# Mutations in a minibinder designed against Cmr5

The target was the CRISPR type III-B/RAMP module-associated protein Cmr5 from Bacillota.

Target sequence: MPENIDFNCALLGQGLARECDAKLLTDALSVLQEQGLYAFFLYLKVCGKEPGQKMSDECVHFLERIPKDAPLFSNGRNGAVFQKLQKIAESIDDILFARDLLMQALVYARYHAKAKGGDKL

Starting binder sequence: QAMSPIDQRRLLRYLRYILRKLIRRGGRPESTEELKKALLEAARRYGDFDDDSVERIIDRVLA

Modelled complex:
């Protein structure tokens, strides 16, 4: 199947909605939007418990594969997300692009979580 | 219909990233026309945007 990055963001979002509740999705998206990519991963590690660790792992895996021809994260045996973040921090464009991709996925995840919950206020 | 400001930002950042990776890999096209074609093809791997909007974003990337 030809690559479609927007569709891949939607697939990540669908997967996150299965593992994370709406509160975590909203809080994580807010941290990402307001404080940036490094703060996002730190928040997940410190405050996210098991669901936050699953979100972090899925986001790292996504960035190791997207874009297909030039992934944002290296797919090395060094699994420490903060080391991977240090490598892309030397390029503002890389940081902003990675941030945009994860925000896009989290927006999709929130839509999926809302559809599942059926919460009507 | 014009591309939304959010979509413009997303595509701009993606294409700047791709441009940097083309240069770093030593595969930069030799002419501006070839570079525009490569960026147009890359934009199709991001999502479904109209060609006129994509070309305007490409011009901003190359400016």
């Amino acid at each position: 199947m030809p690559e479609n990055i927007d569709f891949n963001c939607a697939l990540l979002g669908q997967g996150l909605a299965r593992e994370c509740d709406a509160k975590l999705l909203t809080d994580a998206l807010s941290v990402l939007q307001e404080q940036g990519l490094y703060a996002f991963f730190l928040y997940l590690k410190v405050c996210g418990k098991e669901p936050g660790q699953k979100m972090s792992d899925e986001c790292v895996h996504f960035l190791e594969r997207i874009p297909k021809d030039a992934p944002l994260f290296s797919n090395g045996r060094n699994g420490a997300v903060f080391q991977k973040l240090q490598k892309i921090a030397e390029s503002i464009d890389d940081i902003l692009f990675a941030r945009d991709l994860l925000m896009q996925a989290l927006v999709y995840a929130r839509y999926h979580a809302k559809a599942k919950g059926g919460d009507k206020l | 219909q014009a591309m939304s400001p959010i979509d413009q930002r997303r595509l701009l950042r993606y294409l700047r990233y791709i441009l940097r990776k083309l240069i770093r890999r030593g595969g930069r096209p030799e002419s501006t026309e070839e570079l525009k074609k490569a960026l147009l093809e890359a934009a199709r791997r991001y999502g479904d945007f109209d060609d006129d909007s994509v070309e305007r974003i490409i011009d901003r990337v190359l400016a």

All structures were computer models, and all binding outcomes were predictions drawn from them, not measurements.

## R45N

Binder R45, in helix 2, formed a backbone-to-backbone hydrogen bond with target I5. Predicted affinity decreased with asparagine, and the starting design was kept. N45 made the same bond, so the contacts did not explain the decline.

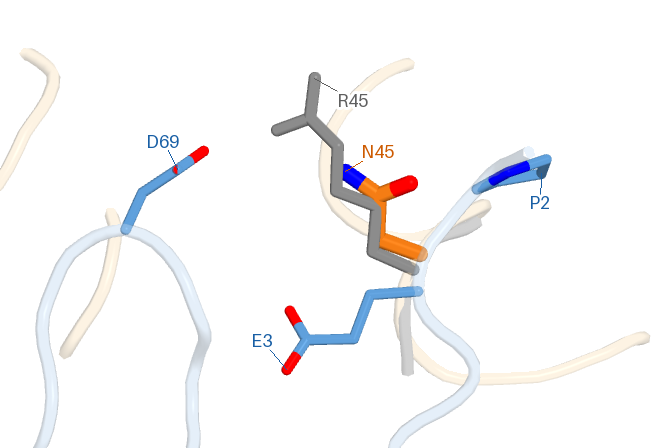
R45N near target P2, E3 and D69, with the old side chain in gray, the new one in orange and target residues in blue. In every panel, a dashed line is a polar contact in that particular model; a bond that most other predictions lack is treated as absent in the text.

## K21R

Binder K21, in helix 1, only grazed target A70 and D94. Arginine was predicted to impair binding severely and was rejected. The complex could not be modeled reliably. Since the charge was unchanged, the bulkier end of arginine may have fitted poorly.

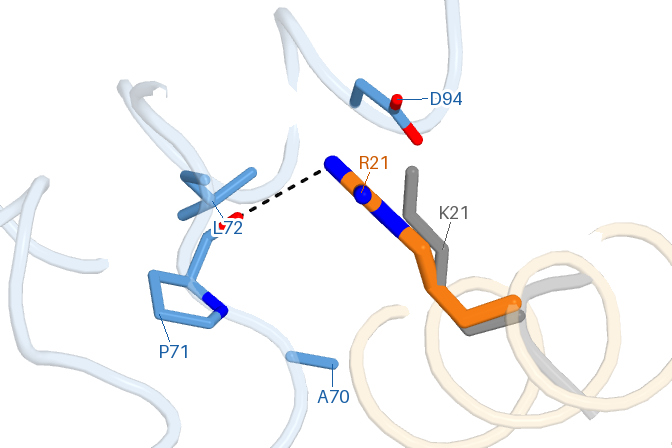
K21R beside target A70, P71, L72 and D94.

## R13M

Binder R13, in helix 1, lay against target L96, F97 and D100 and formed a salt bridge with D100. Predicted affinity was far lower with methionine, so R13 stayed. No dependable binding arrangement emerged, leaving the cause unresolved.

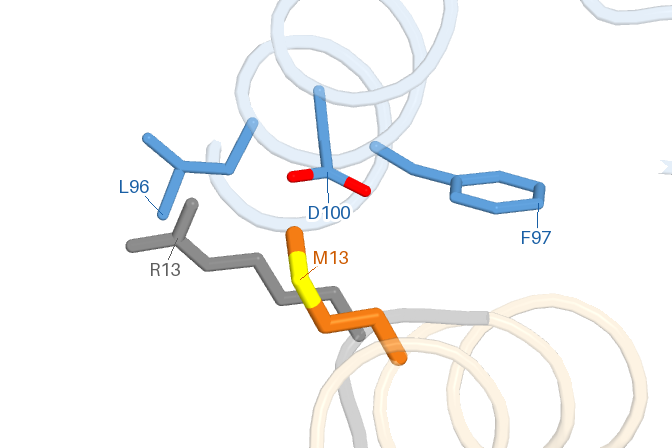
R13M with target L96, F97 and D100.

## R16W+Y17S+Y46D

In helix 1, binder R16 brushed target D93, while Y17 contacted target P67, A70, L72, D94 and F97 and hydrogen-bonded to the backbone of A70 and P71. Binder Y46, in helix 2, rested on target I5, paired with the I5 and D6 backbone, and hydrogen-bonded to Q104.

The combination was expected to hurt greatly and was dropped. The binder's placement became uncertain. Removing both well-connected aromatic rings was a plausible cause, although no mutation was isolated.

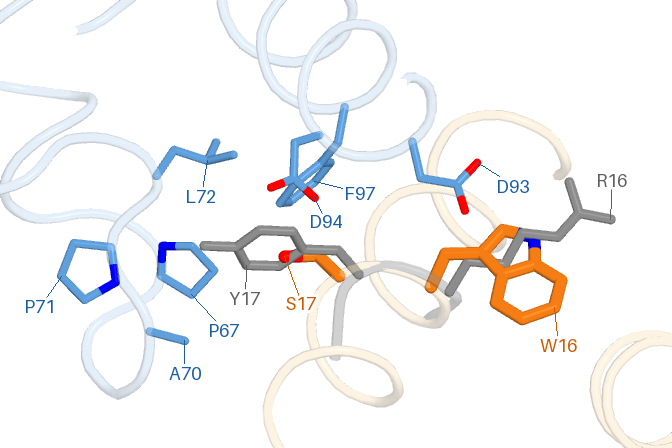
Y17S and R16W laid onto the earlier design's pose, with target P67, A70, P71, L72, D93, D94 and F97.

## R13N+R25H+R45E

Binder R13 contacted target L96, F97 and D100, and binder R45 bonded to the backbone of target I5. R25, in binder helix 1, had no lasting contact. Predicted affinity fell steeply, and the set was discarded. No convincing complex was obtained. The loss of positive charge opposite an acidic surface may have contributed.

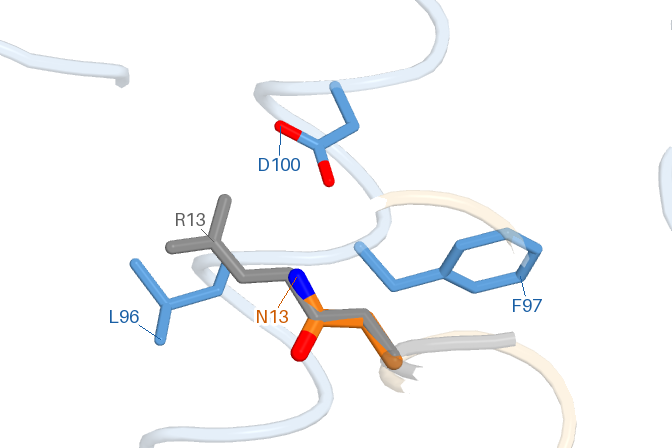
R13N laid onto the earlier design's pose, with target L96, F97 and D100.

## G47N

Binder G47, in the loop after helix 2, made only marginal contact with target N4. Asparagine was predicted to improve binding, and this became the best design so far. N47 rested against target D6, suggesting that a small polar side chain usefully extended the interface where glycine had none to offer.

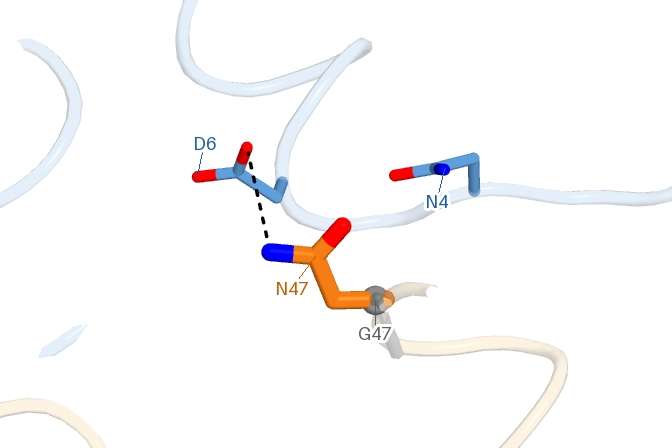
G47N beside target N4 and D6.

## R13M in the G47N background

With N47 in place, binder R13 still lay against target L96 and F97 and formed its salt bridge with D100. Methionine was expected to hurt substantially and was not kept. M13 touched only D100, without the salt bridge. Although nonpolar, it failed to cover L96 and F97, which probably contributed to the loss.

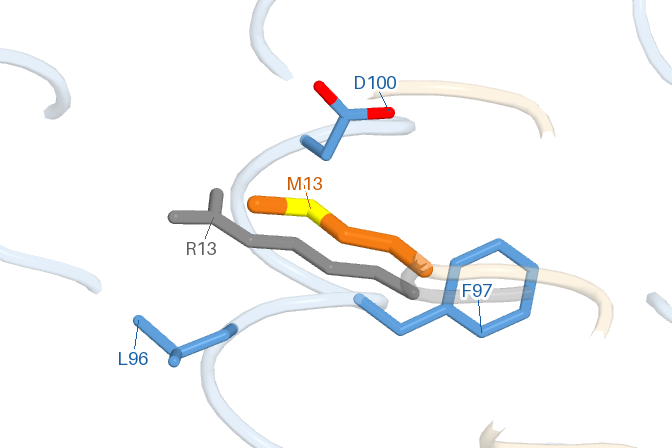
R13M in the G47N background, with target L96, F97 and D100.

## R10Y

Binder R10, in helix 1, leaned on target D100 and Q104. With tyrosine, predicted affinity was much lower, and R10 was retained. The binder sat differently, with Y10 hydrogen-bonded to target E3 and touching E3, I5, P67 and F97. The ring may have been poorly suited to the original polar site, and its new contacts apparently did not compensate.

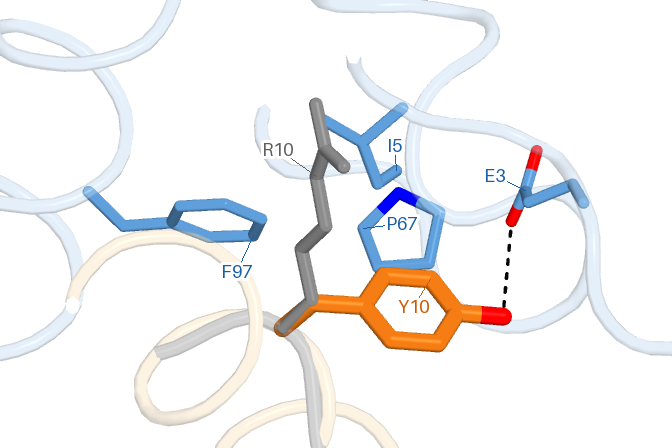
R10Y with the old binder laid onto the new pose, showing target E3, I5, P67 and F97.

## Y14R

Binder Y14, in helix 1, nestled against target I5, P67 and F97. The mutation was predicted to impair binding strongly and was rejected. Modeling gave no trustworthy complex. A charged arginine was probably a poor substitute for an aromatic ring on this hydrophobic patch.

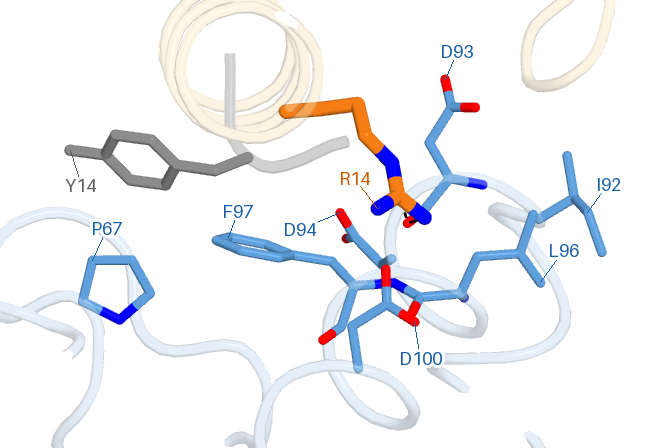
Y14R with target P67, I92, D93, D94, L96, F97 and D100.

## R25S

Binder R25 had no persistent contact with the target. Predicted affinity was essentially unchanged with serine, and the best design so far stood. S25 also made no regular contact, consistent with a position outside the interface.

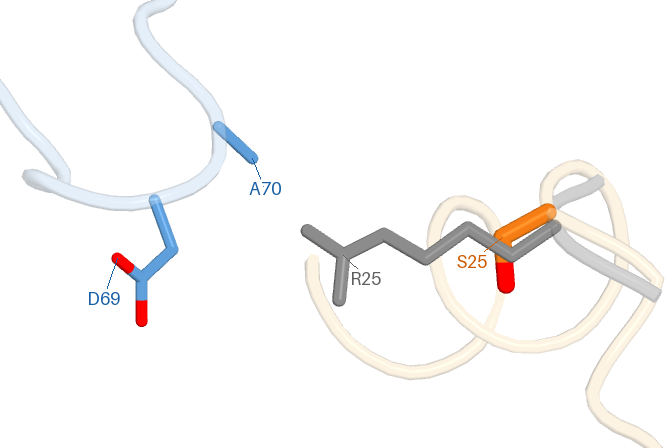
R25S with target D69 and A70.

## R44A

Binder R44, in helix 2, only skimmed target E3. Alanine was expected neither to help nor to hurt appreciably and was not adopted. A44 touched E3 just as lightly, suggesting that the long, charged side chain added little.

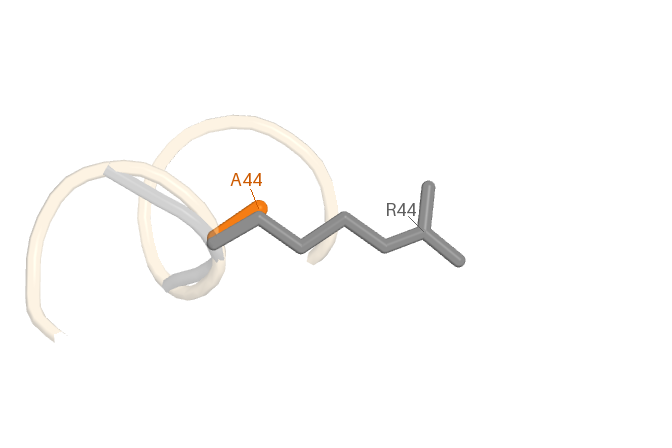
R44A, with no target residue close enough to be drawn.

## R10M+K21E+R45Q

In the best design so far, binder R10 contacted target D100 and Q104, and binder K21 rested on target A70. Binder R45 now formed a salt bridge with target D69 alongside its backbone bond to I5.

Predicted affinity decreased sharply, and none of the mutations was kept. The binder could not be placed with confidence. Replacing basic residues with neutral or acidic ones may have weakened attraction to the acidic surface, but their effects could not be separated.

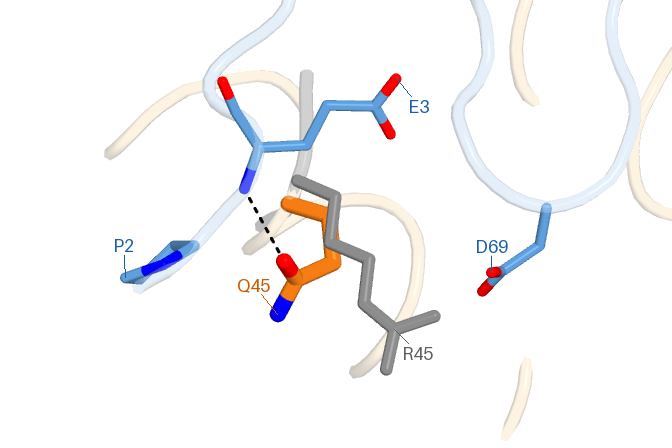
R45Q near target P2, E3 and D69.

## R45I

Binder R45 joined the backbone of target I5 and paired with target D69. Isoleucine was predicted to impair binding markedly, so arginine remained. I45 kept the backbone bond and touched E3 and I5, but lost the salt bridge. A long, basic side chain seemed better suited here, although the bridge could not be the whole explanation: R45N had been expected to hurt before it appeared.

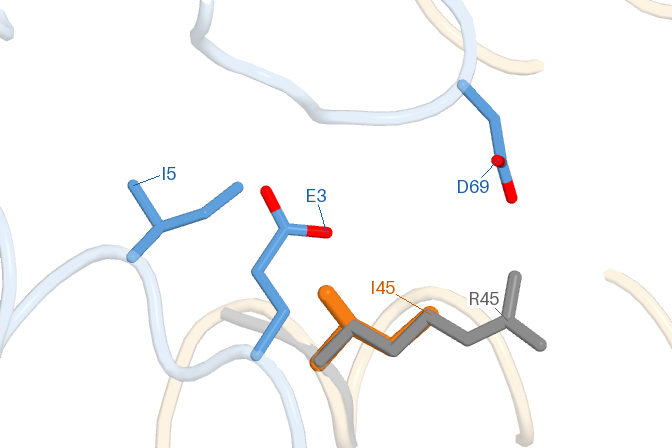
R45I with target E3, I5 and D69.

## R10D+Y17F+R45E

Binder R10 contacted target D100 and Q104, and binder R45 engaged target I5 and D69. Binder Y17 lay among target P67, A70, L72, D94 and F97, hydrogen-bonding to the A70 and P71 backbone.

Predicted affinity was far lower, and the design was set aside. No reliable complex resulted. Repulsion from D100 and D69, loss of the tyrosine hydroxyl, or both could have been responsible.

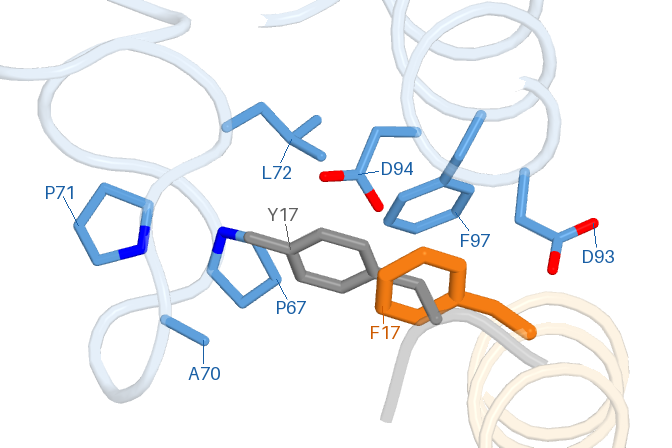
Y17F with target P67, A70, P71, L72, D93, D94 and F97.

## R13T

Binder R13 covered target L96 and F97 and was salt-bridged to D100. Predicted affinity increased with threonine, and R13T joined G47N in the best design so far.

T13 kept the L96 and F97 contacts but gave up D100, while binder Y17 no longer rested against target A70. The salt bridge at position 13 thus appeared dispensable. Compact, branched threonine may have fitted the hydrophobic pair well, whereas methionine had lost contact with it.

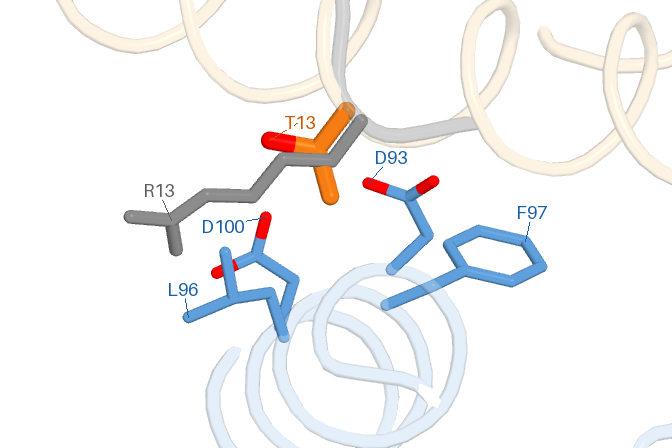
R13T with target D93, L96, F97 and D100.

## R10Q+T13S+N47G

Binder R10 now touched target Q104, binder T13 met target L96 and F97, and binder N47 lay against target D6. Together, the mutations were expected to hurt badly, and they were discarded. The modeled placement was unreliable. The set removed a positive charge and threonine's methyl group and undid the favorable G47N, any of which could have contributed.

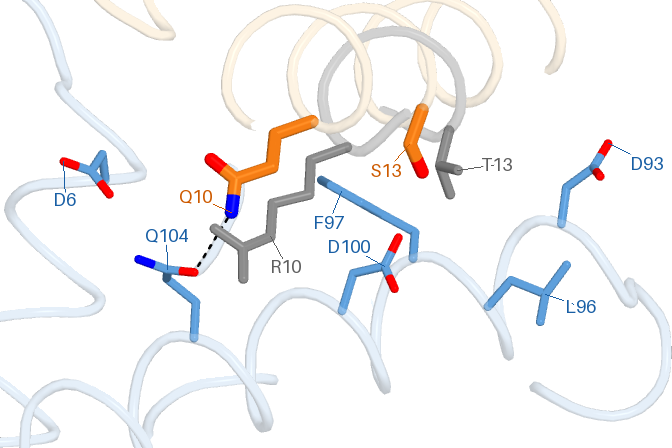
T13S and R10Q with target D6, D93, L96, F97, D100 and Q104.

## R44K

Binder R44 made only glancing contact with target E3. Lysine left predicted affinity about the same and was not carried forward. K44 remained similarly peripheral, in keeping with the tolerance for alanine here.

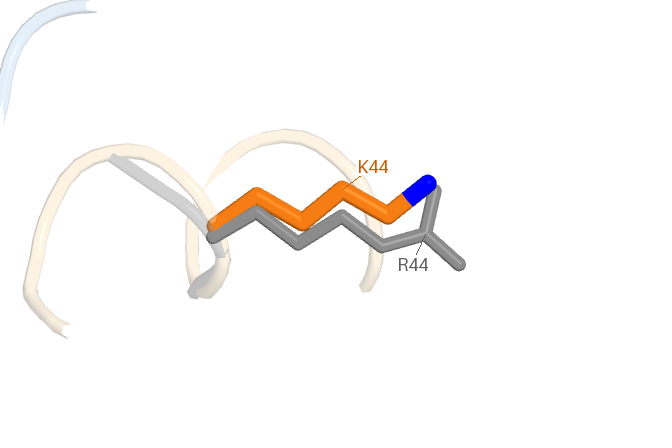
R44K, with no target residue near enough to be shown.

## I18R+I23R+R24E

Binder I18, I23 and R24, all in helix 1, lacked sustained contact with the target. The combination was predicted to improve binding and became the best design so far.

R18 formed a salt bridge with target D69, and binder K21 gained contact with target A70. R23 and E24 still did not engage the target. The new charge pair was a plausible source of the gain, but I18R was never tested alone.

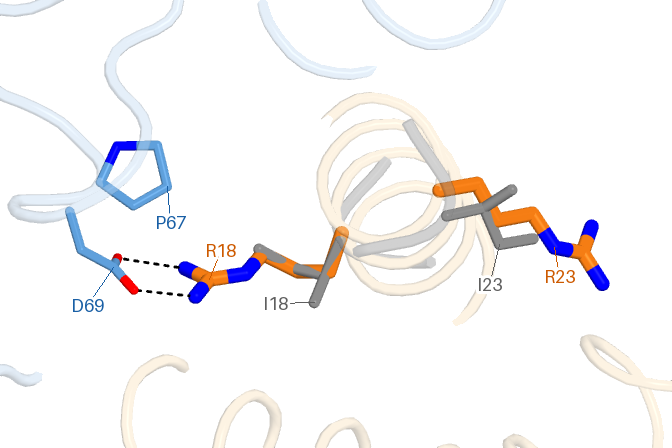
I18R and I23R with target P67 and D69.

## The final design

The best design overall carried R13T+I18R+I23R+R24E+G47N. Its predicted affinity was far higher than that of the starting design, and its interface was modeled with confidence.

Final binder sequence: QAMSPIDQRRLLTYLRYRLRKLRERGGRPESTEELKKALLEAARRYNDFDDDSVERIIDRVLA

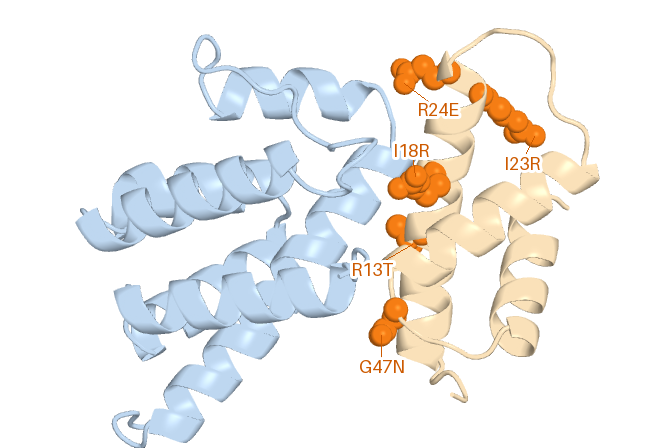
The final complex, with the target in pale blue, the binder in pale orange and side chains that differ from the start as orange spheres.

## What the predictions favored

The predictions favored a binder that covered the target's hydrophobic patch and met the surrounding aspartates with basic residues. Binder Y14 lay on target I5 and F97, while Y17 contacted P67, L72, D94 and F97 and bonded to the A70 and P71 backbone. At binder position 13, threonine against target L96 and F97 was preferred to arginine or methionine.

Around this center, binder R9 paired with target D100, R20 with D94, and R18 and R45 with D69, although R9 and R20 were never varied. Arginine was favored at binder position 10, beside target Q104, and lysine at position 21, beside target A70. Binder R45 and Y46 held the target's backbone at I5 and D6, with Y46 also reaching Q104, and asparagine at position 47 added contact with D6. Binder positions 25 and 44 tolerated the substitutions tried singly.

The predictions argued against arginine at binder positions 14 or 21, methionine at 13, tyrosine at 10, and asparagine or isoleucine at 45. Introducing acidic residues opposite the target's aspartates and replacing Y17 or Y46 also appeared unfavorable, though that evidence came only from combined mutations.